User: How does this starting nanobody sit on its target, a VRR-NUC domain-containing protein from Rhodobacterales?
Target: MTNKKGNPEADIQRPIVKDLRRLLLPPFYVHHSANEVRAGGEQARRRQAILLGMGIHTGFSDLLVAQRLPIWERPLLLYMEVKTETGCLTPAEIEFRDLVELMGWPFVIVRSSVDALEAVTAHGFATRMKRAL
Nanobody: QVQLVESGGGSVQPGESLRLSCQASGRISSLKSMAWYRQAPGKQRELVARIRSNGIKEYGDSAWGRFTISRDNTRNTVYLQMTSLNVEDTAVYYCNGLGPDGRHTTTYTPYWGRGTQVTVSS

In silico complex, binder last:
């Protein structure tokens, strides 16, 4: 019998998506950008070239979180990169992060569901959490 | 990079008070938020209190009415004043902050302390 090894970042990201969808007040979306590319091989390089031709940005953050509440105000956007404890931004991710900063939008690196919740809260997203002075 | 160091944990009896401190190595005014989390054995880490850069405070259900978070920017310290402690408050308490990643002004990363043990036993 064989066991498949999970993707460590996917194991972190899946709980993040679940928790954000549970705690954010509508209207919102949490979008996963499927821009991961497997290393090596002729087939992997050919698929990368096809996806680039379709317009992917290989450095695009793993998640894009958006909300507009109240509906008459500007929407909030937060670019969210998921990394393991020791993970670093790749050169493509650095390039994308710098572009997001130039546009004036926030970019956050998170390593857990708690990190993601703190990030959306700190950026003014409306959640089901109680407030106090 | 910011480092967070908790202190003030210890053993107390039910009904007593305890004050936790979290000292930051950088300027805490640069942090977008700071929070206290706790984790009891066998449980998931849960929010205790949060203070945002604009001064708004938020409390978890277990902390409401008993705990107060505060910030002293001149001492680079965030406090958690805990009163009316009970045995369910026994946990490791962690300081958390969301702050800049290096020189970037809109790129943020979380920082976590190592935790301080609070034990409430009769």
């Amino acid at each position: 019998m064989t066991n498949k090894k999970g993707n460590p970042e996917a194991d972190i990201q899946r709980p993040i998506v679940k928790d954000l969808r549970r705690l954010l007040l509508p209207p919102f979306y949490v979008h996963h950008s499927a821009n991961e590319v497997r290393a090596g091989g002729e087939q992997a390089r050919r698929r990368q070239a096809i996806l680039l031709g379709m317009g992917i940005h290989t450095g695009f953050s793993d998640l894009l979180v958006a909300q507009r509440l109240p509906i008459w105000e500007r929407p909030l956007l937060l670019y969210m990169e998921v990394k393991t404890e020791t993970g670093c931004l790749t050169p493509a991710e650095i390039e994308f992060r710098d572009l997001v900063e130039l546009m004036g939008w926030p970019f956050v690196i998170v390593r857990s569901s708690v990190d993601a919740l703190e990030a959306v809260t700190a950026h003014g997203f409306a959640t089901r959490m109680k407030r106090a002075l | 990079q910011v480092q967070l160091v908790e202190s003030g944990g210890g053993s107390v009896q039910p009904g007593e008070s305890l004050r936790l401190s979290c000292q930051a190595s950088g300027r805490i005014s640069s942090l977008k938020s700071m929070a206290w989390y706790r984790q009891a054995p066998g449980k998931q880490r849960e929010l205790v209190a949060r203070i945002r850069s604009n001064g708004i405070k938020e409390y978890g259900d277990s902390a409401w009415g008993r705990f107060t978070i505060s910030r002293d920017n001149t001492r680079n310290t965030v406090y958690l004043q805990m009163t009316s402690l009970n045995v369910e408050d026994t946990a490791v308490y962690y300081c958390n902050g969301l702050g800049p990643d290096g020189r970037h002004t809109t790129t943020y990363t979380p920082y976590w302390g190592r935790g301080t043990q609070v034990t409430v036993s009769s």

Expert: All structures and outcomes here come from prediction, not measurement. Numbering runs sequentially along each chain, without an antibody scheme.

The binder's CDR3 pairs backbone to backbone with a target strand, through T106 and Y108, while its H104 and T107 reach the target's helical R97 and E101. Along another helix, binder R50 forms a salt bridge with target E118, and framework Y37 and W112 hydrogen-bond to target E118 and D115, respectively.

User: What happens in the first trial, with D101L, T105R and T109E?

Expert: Predicted affinity increases, making this the working design. Binder E109 forms a salt bridge with target R111, where threonine only grazed target I109. Binder R105 gains a backbone hydrogen bond to target E101. Binder L101 remains peripheral, and H104 loses its bond to target R97. The new charge pairing may help, but no mutation is isolated.

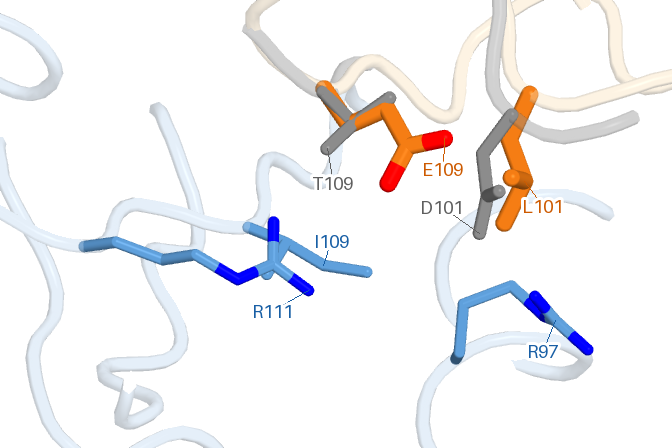
T109E and D101L near target R97, I109 and R111, with old side chains gray, new ones orange and target residues blue. Only one of the repeated predictions is pictured each time, with dashes for its possible hydrogen bonds; the text counts only contacts that most of the models share.

User: What about E58Q, Y59S and Y108S?

Expert: Predicted binding is far weaker, with no reliable placement of the nanobody. Binder positions 58 and 59 contributed little contact, whereas Y108 paired with the target strand and rested against target V108 and H123. Losing that aromatic ring is a plausible cause.

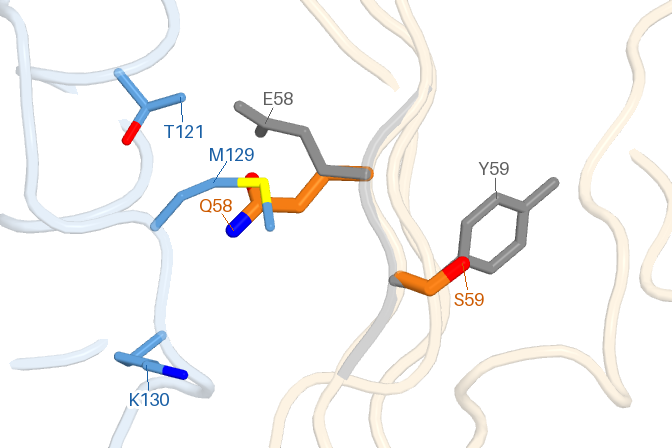
E58Q and Y59S overlaid on the earlier pose, near target T121, M129 and K130.

User: And R50Y, T106F and T107K?

Expert: The modelled interface deteriorates sharply, leaving the pose uncertain. Tyrosine cannot reproduce binder R50's salt bridge to target E118. Both threonines also give way to larger residues where the binder hydrogen-bonds closely to target E101, W105 and F107, so crowding may contribute.

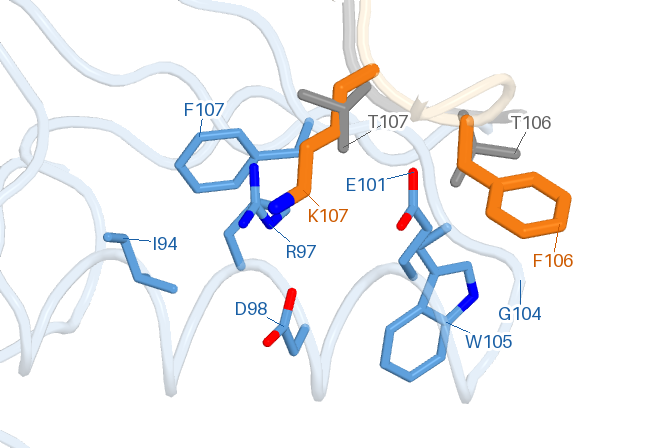
T106F and T107K overlaid on the earlier pose, near target R97, E101, W105 and F107.

User: How do R50N, R52S and T107G fare?

Expert: Predicted affinity decreases greatly, and no dependable pose emerges. The binder gives up side chains that engaged target E118, T121, R97 and E101, so several losses could be responsible.

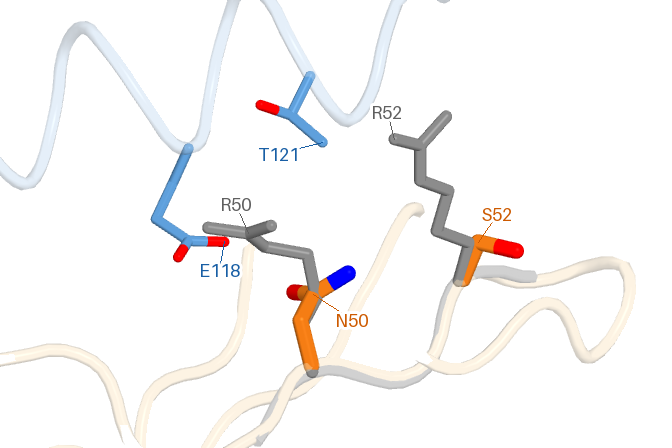
R50N and R52S overlaid on the earlier pose, beside target E118 and T121.

User: What follows from K32S, R52L and E109P?

Expert: Much weaker predicted binding, without a convincing pose. Binder K32 lay against target A122 and H123, R52 bonded to target T121's backbone, and E109 paired with target R111. Proline might also distort the neighbouring strand pairing.

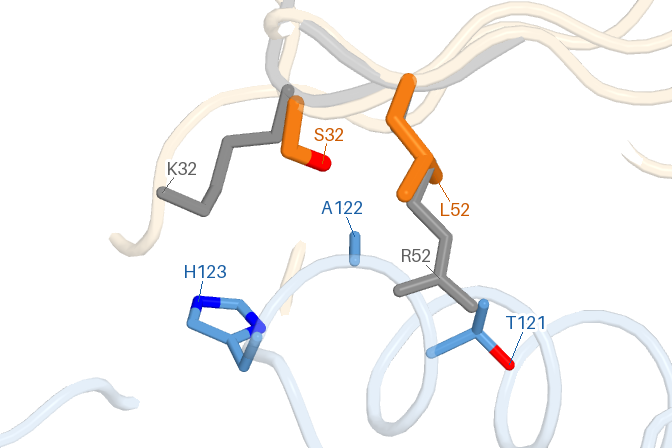
R52L and K32S overlaid on the earlier pose, near target T121, A122 and H123.

User: And K32P, R50Y and R52Q?

Expert: The modelled interface deteriorates severely, and the placement is unresolved. Three positive binder side chains disappear from the target surface spanning E118 to H123. Losing the salt bridge may matter, though the effects cannot be separated.

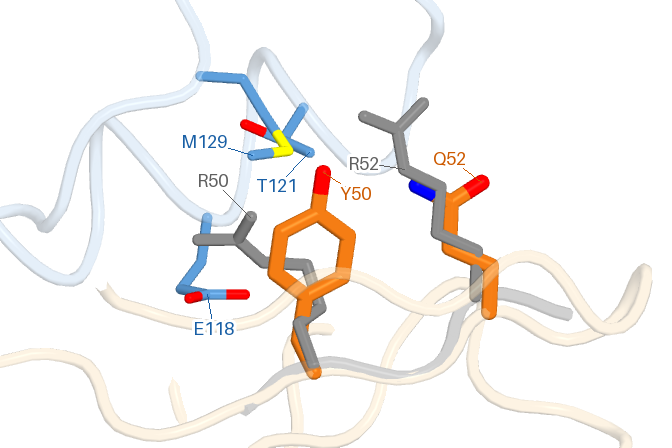
R50Y and R52Q overlaid on the earlier pose, near target E118, T121 and M129.

User: What do H104P, R105T and T106S do?

Expert: Predicted affinity decreases steeply, with no trustworthy pose. The original binder residues hydrogen-bonded to target E101, W105 and F107. Proline restricts the backbone and serine favours strands less than threonine, so CDR3 may lose its shape.

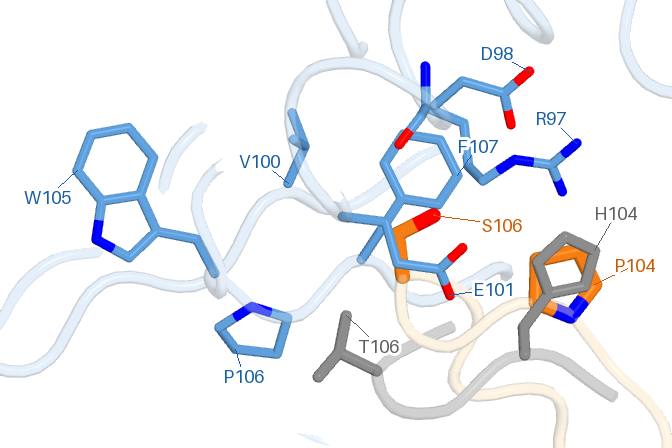
T106S and H104P overlaid on the earlier pose, near target R97, E101, W105 and F107.

User: What about R52N alone?

Expert: Predicted binding is essentially unchanged, so the working design stays. Binder R52 touched target T121 and bonded to its backbone, while asparagine makes no consistent contact. That interaction appears dispensable.

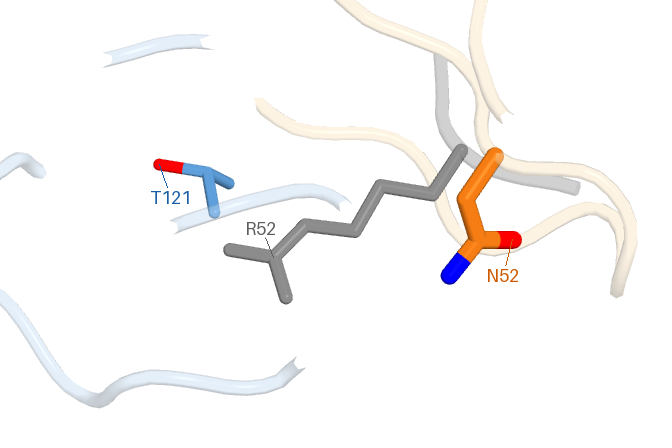
R52N beside target T121.

User: And T107R with Y108W?

Expert: Predicted binding is much weaker, and the pose becomes unreliable. Binder T107 fitted against target R97 and bonded to target E101, while Y108 lay against target V108 and H123. Larger replacements may not fit, and arginine could repel target R97.

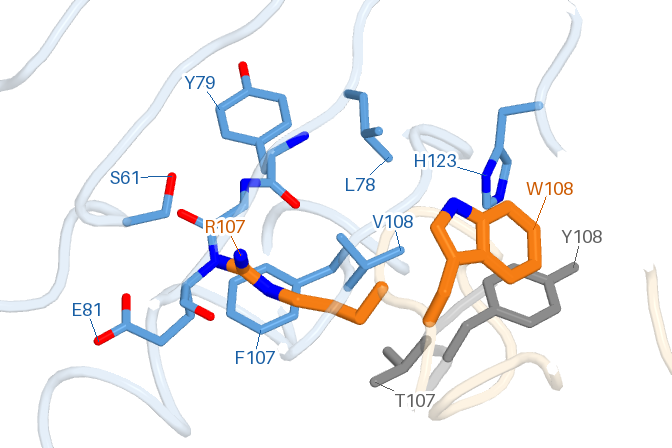
Y108W and T107R overlaid on the earlier pose, near target F107, V108 and H123.

User: How do S33L, R50L and T106L compare?

Expert: The modelled interface deteriorates. Binder L33 gains packing against target E118, T121 and A122, and L106 keeps the strand pairing. However, the binder loses R50's salt bridge and Y37's hydrogen bond to target E118, plus T107's bond to target E101. A new bond from binder N96 to E118 apparently cannot compensate.

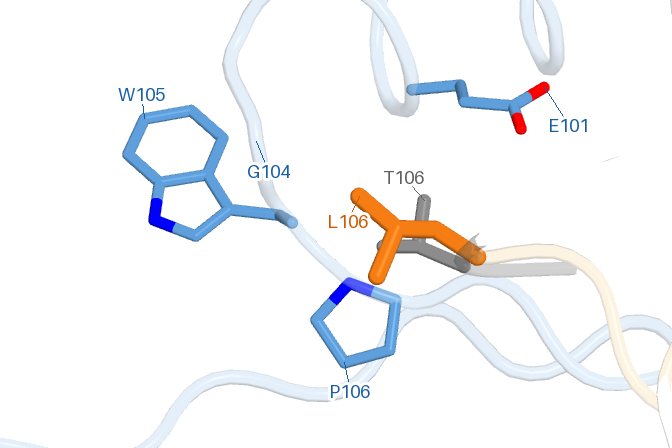
T106L near target E101, G104, W105 and P106.

User: What happens with R52K and N96H?

Expert: Predicted affinity increases, and both mutations enter the working design. Binder K52 preserves arginine's contacts with target T121. Where asparagine only brushed target E118, binder H96 packs against it and hydrogen-bonds to target D115. Binder E109 also settles against target I109. Histidine's longer reach is the likelier explanation, though it is not tested alone.

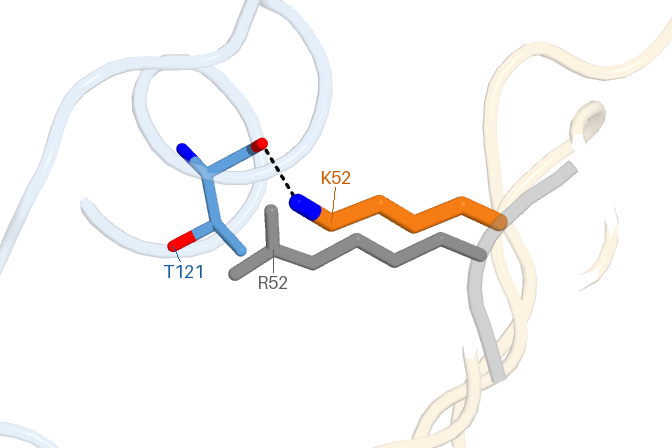
R52K beside target T121.

User: And H104M?

Expert: The modelled interface improves, so methionine is carried forward. It retains histidine's packing against target R97 and E101 but loses the hydrogen bond to E101. Binder L101 now packs against R97, and T106 bonds to E101 and touches target G104, although R50 loses some packing on target E118. A flexible, nonpolar side chain may fit better along these charged residues' carbon stems.

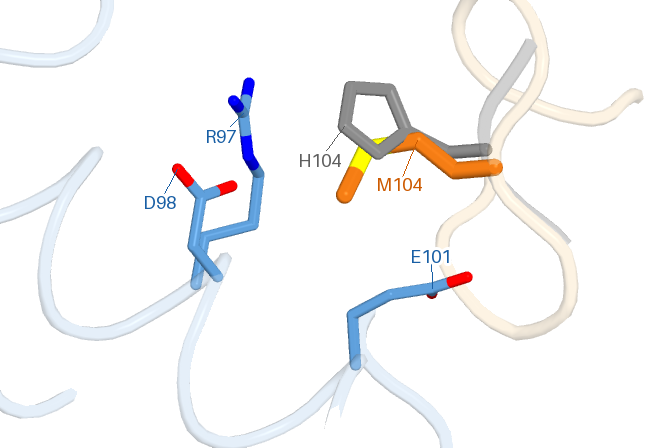
H104M near target R97, D98 and E101.

User: What about L31F, S33A and G102P?

Expert: Predicted affinity holds about level, and none is kept. Binder positions 31 and 102 lack steady target contacts before and after. Binder A33 sits closer against target A122 than serine did, with no evident benefit.

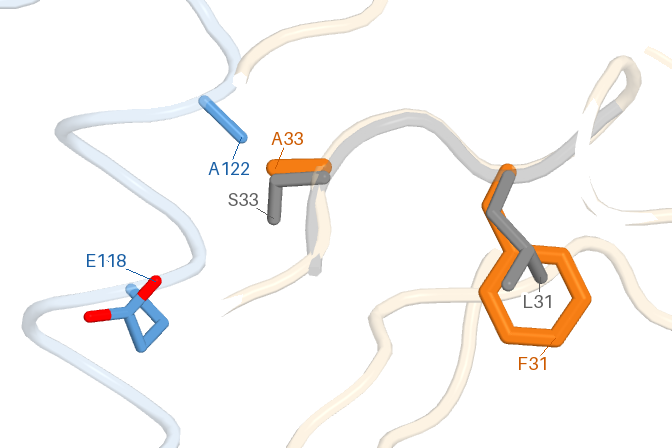
S33A and L31F, with target E118 and A122.

User: And R50T with Y59F?

Expert: Predicted binding is weaker. Binder T50 hydrogen-bonds to target E118, but arginine's salt bridge and packing on target T121 are gone. Binder F59 gains packing on target A132. A neutral hydrogen bond seems an inadequate substitute for the charge pair.

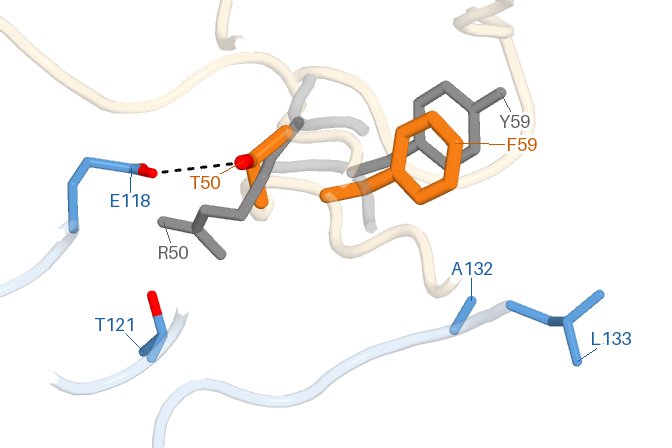
R50T and Y59F near target E118, T121, A132 and L133.

User: What does R105Q do?

Expert: Predicted affinity decreases. The backbone hydrogen bond to target E101 survives, and binder E109 regains its salt bridge with target R111, so the contacts do not explain the decline. Arginine's positive charge may suit this acidic neighbourhood.

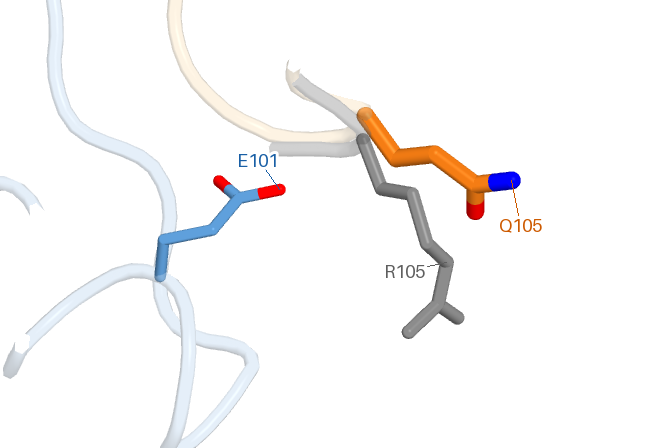
R105Q beside target E101.

User: And P110A?

Expert: The modelled interface is about as good as before, and the working design keeps proline. Either residue packs against target D115, suggesting that the ring is unnecessary.

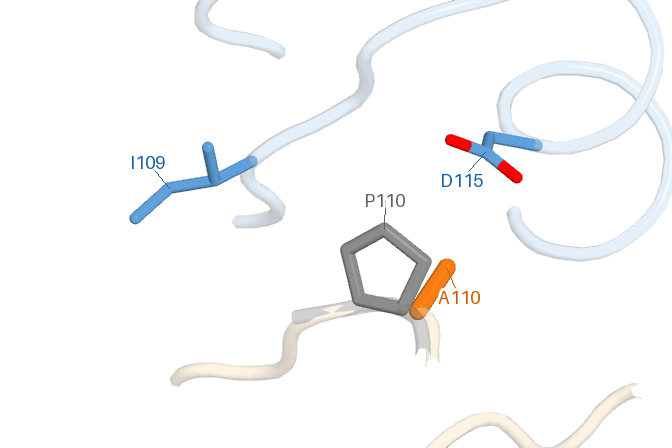
P110A near target I109 and D115.

User: How about S33A, H96N and R105P?

Expert: Predicted binding is far weaker. Binder N96 loses histidine's hydrogen bond to target D115 and its packing on target E118. Binder P105 touches target E101 but loses the backbone bond, and nearby CDR3 packing loosens. S33A appeared earlier in a neutral combination, making the other mutations likelier causes.

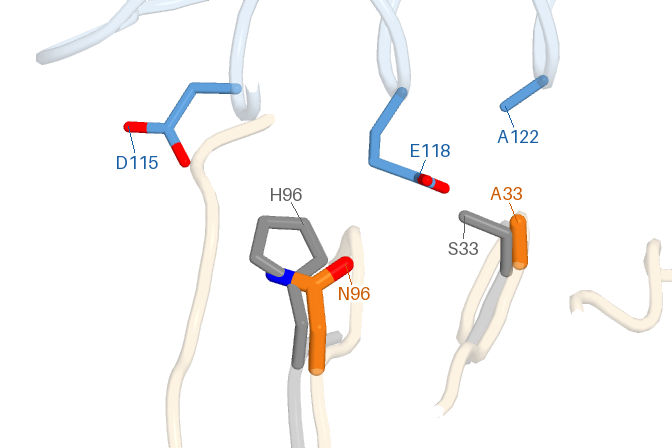
H96N and S33A near target D115, E118 and A122.

User: And G102P with P110A?

Expert: Predicted affinity stays much the same, so neither is adopted. Binder position 102 remains out of steady contact, and A110 still touches target D115. Binder E109 regains its salt bridge, while L101 loses packing on target R97.

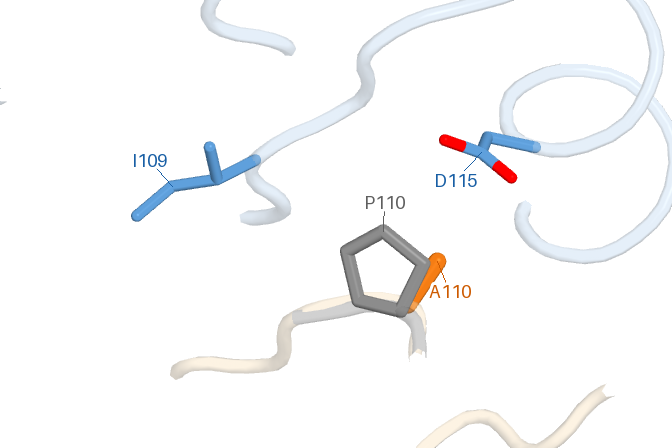
P110A beside target I109 and D115.

User: Which design comes out best overall?

Expert: The one carrying R52K, N96H, D101L, H104M, T105R and T109E. Its modelled interface is confident, and its predicted binding is far stronger than the starting design's.
Final sequence: QVQLVESGGGSVQPGESLRLSCQASGRISSLKSMAWYRQAPGKQRELVARIKSNGIKEYGDSAWGRFTISRDNTRNTVYLQMTSLNVEDTAVYYCHGLGPLGRMRTTYEPYWGRGTQVTVSS

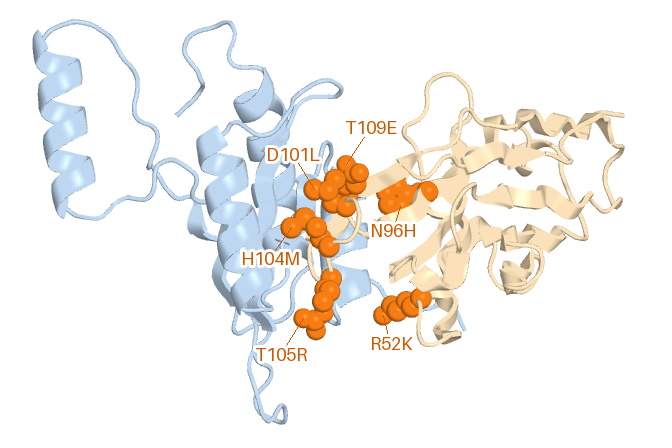
The final complex, with the target pale blue, the binder pale orange and side chains differing from the start as orange spheres.

User: What does this target want from a binder?

Expert: The predictions favor a CDR3 that pairs with the target strand at F107 and I109, using threonines at binder 106 and 107 and tyrosine at 108. Beside target R97 and E101, they favor methionine at binder 104 and arginine at 105, both supported by single mutations.

Against target D115 and E118, they favor arginine at binder 50 and histidine at 96, alongside the unchanged Y37 and W112. Glutamate at binder 109 may help, though its salt bridge comes and goes. Binder positions 52, 102 and 110 tolerate the neutral-outcome substitutions described above.

The changes to avoid are removing binder 50's positive charge, resizing 107 or 108, and putting proline at 104, 105 or 109. Each accompanies weaker predicted binding, although always in combination with other mutations.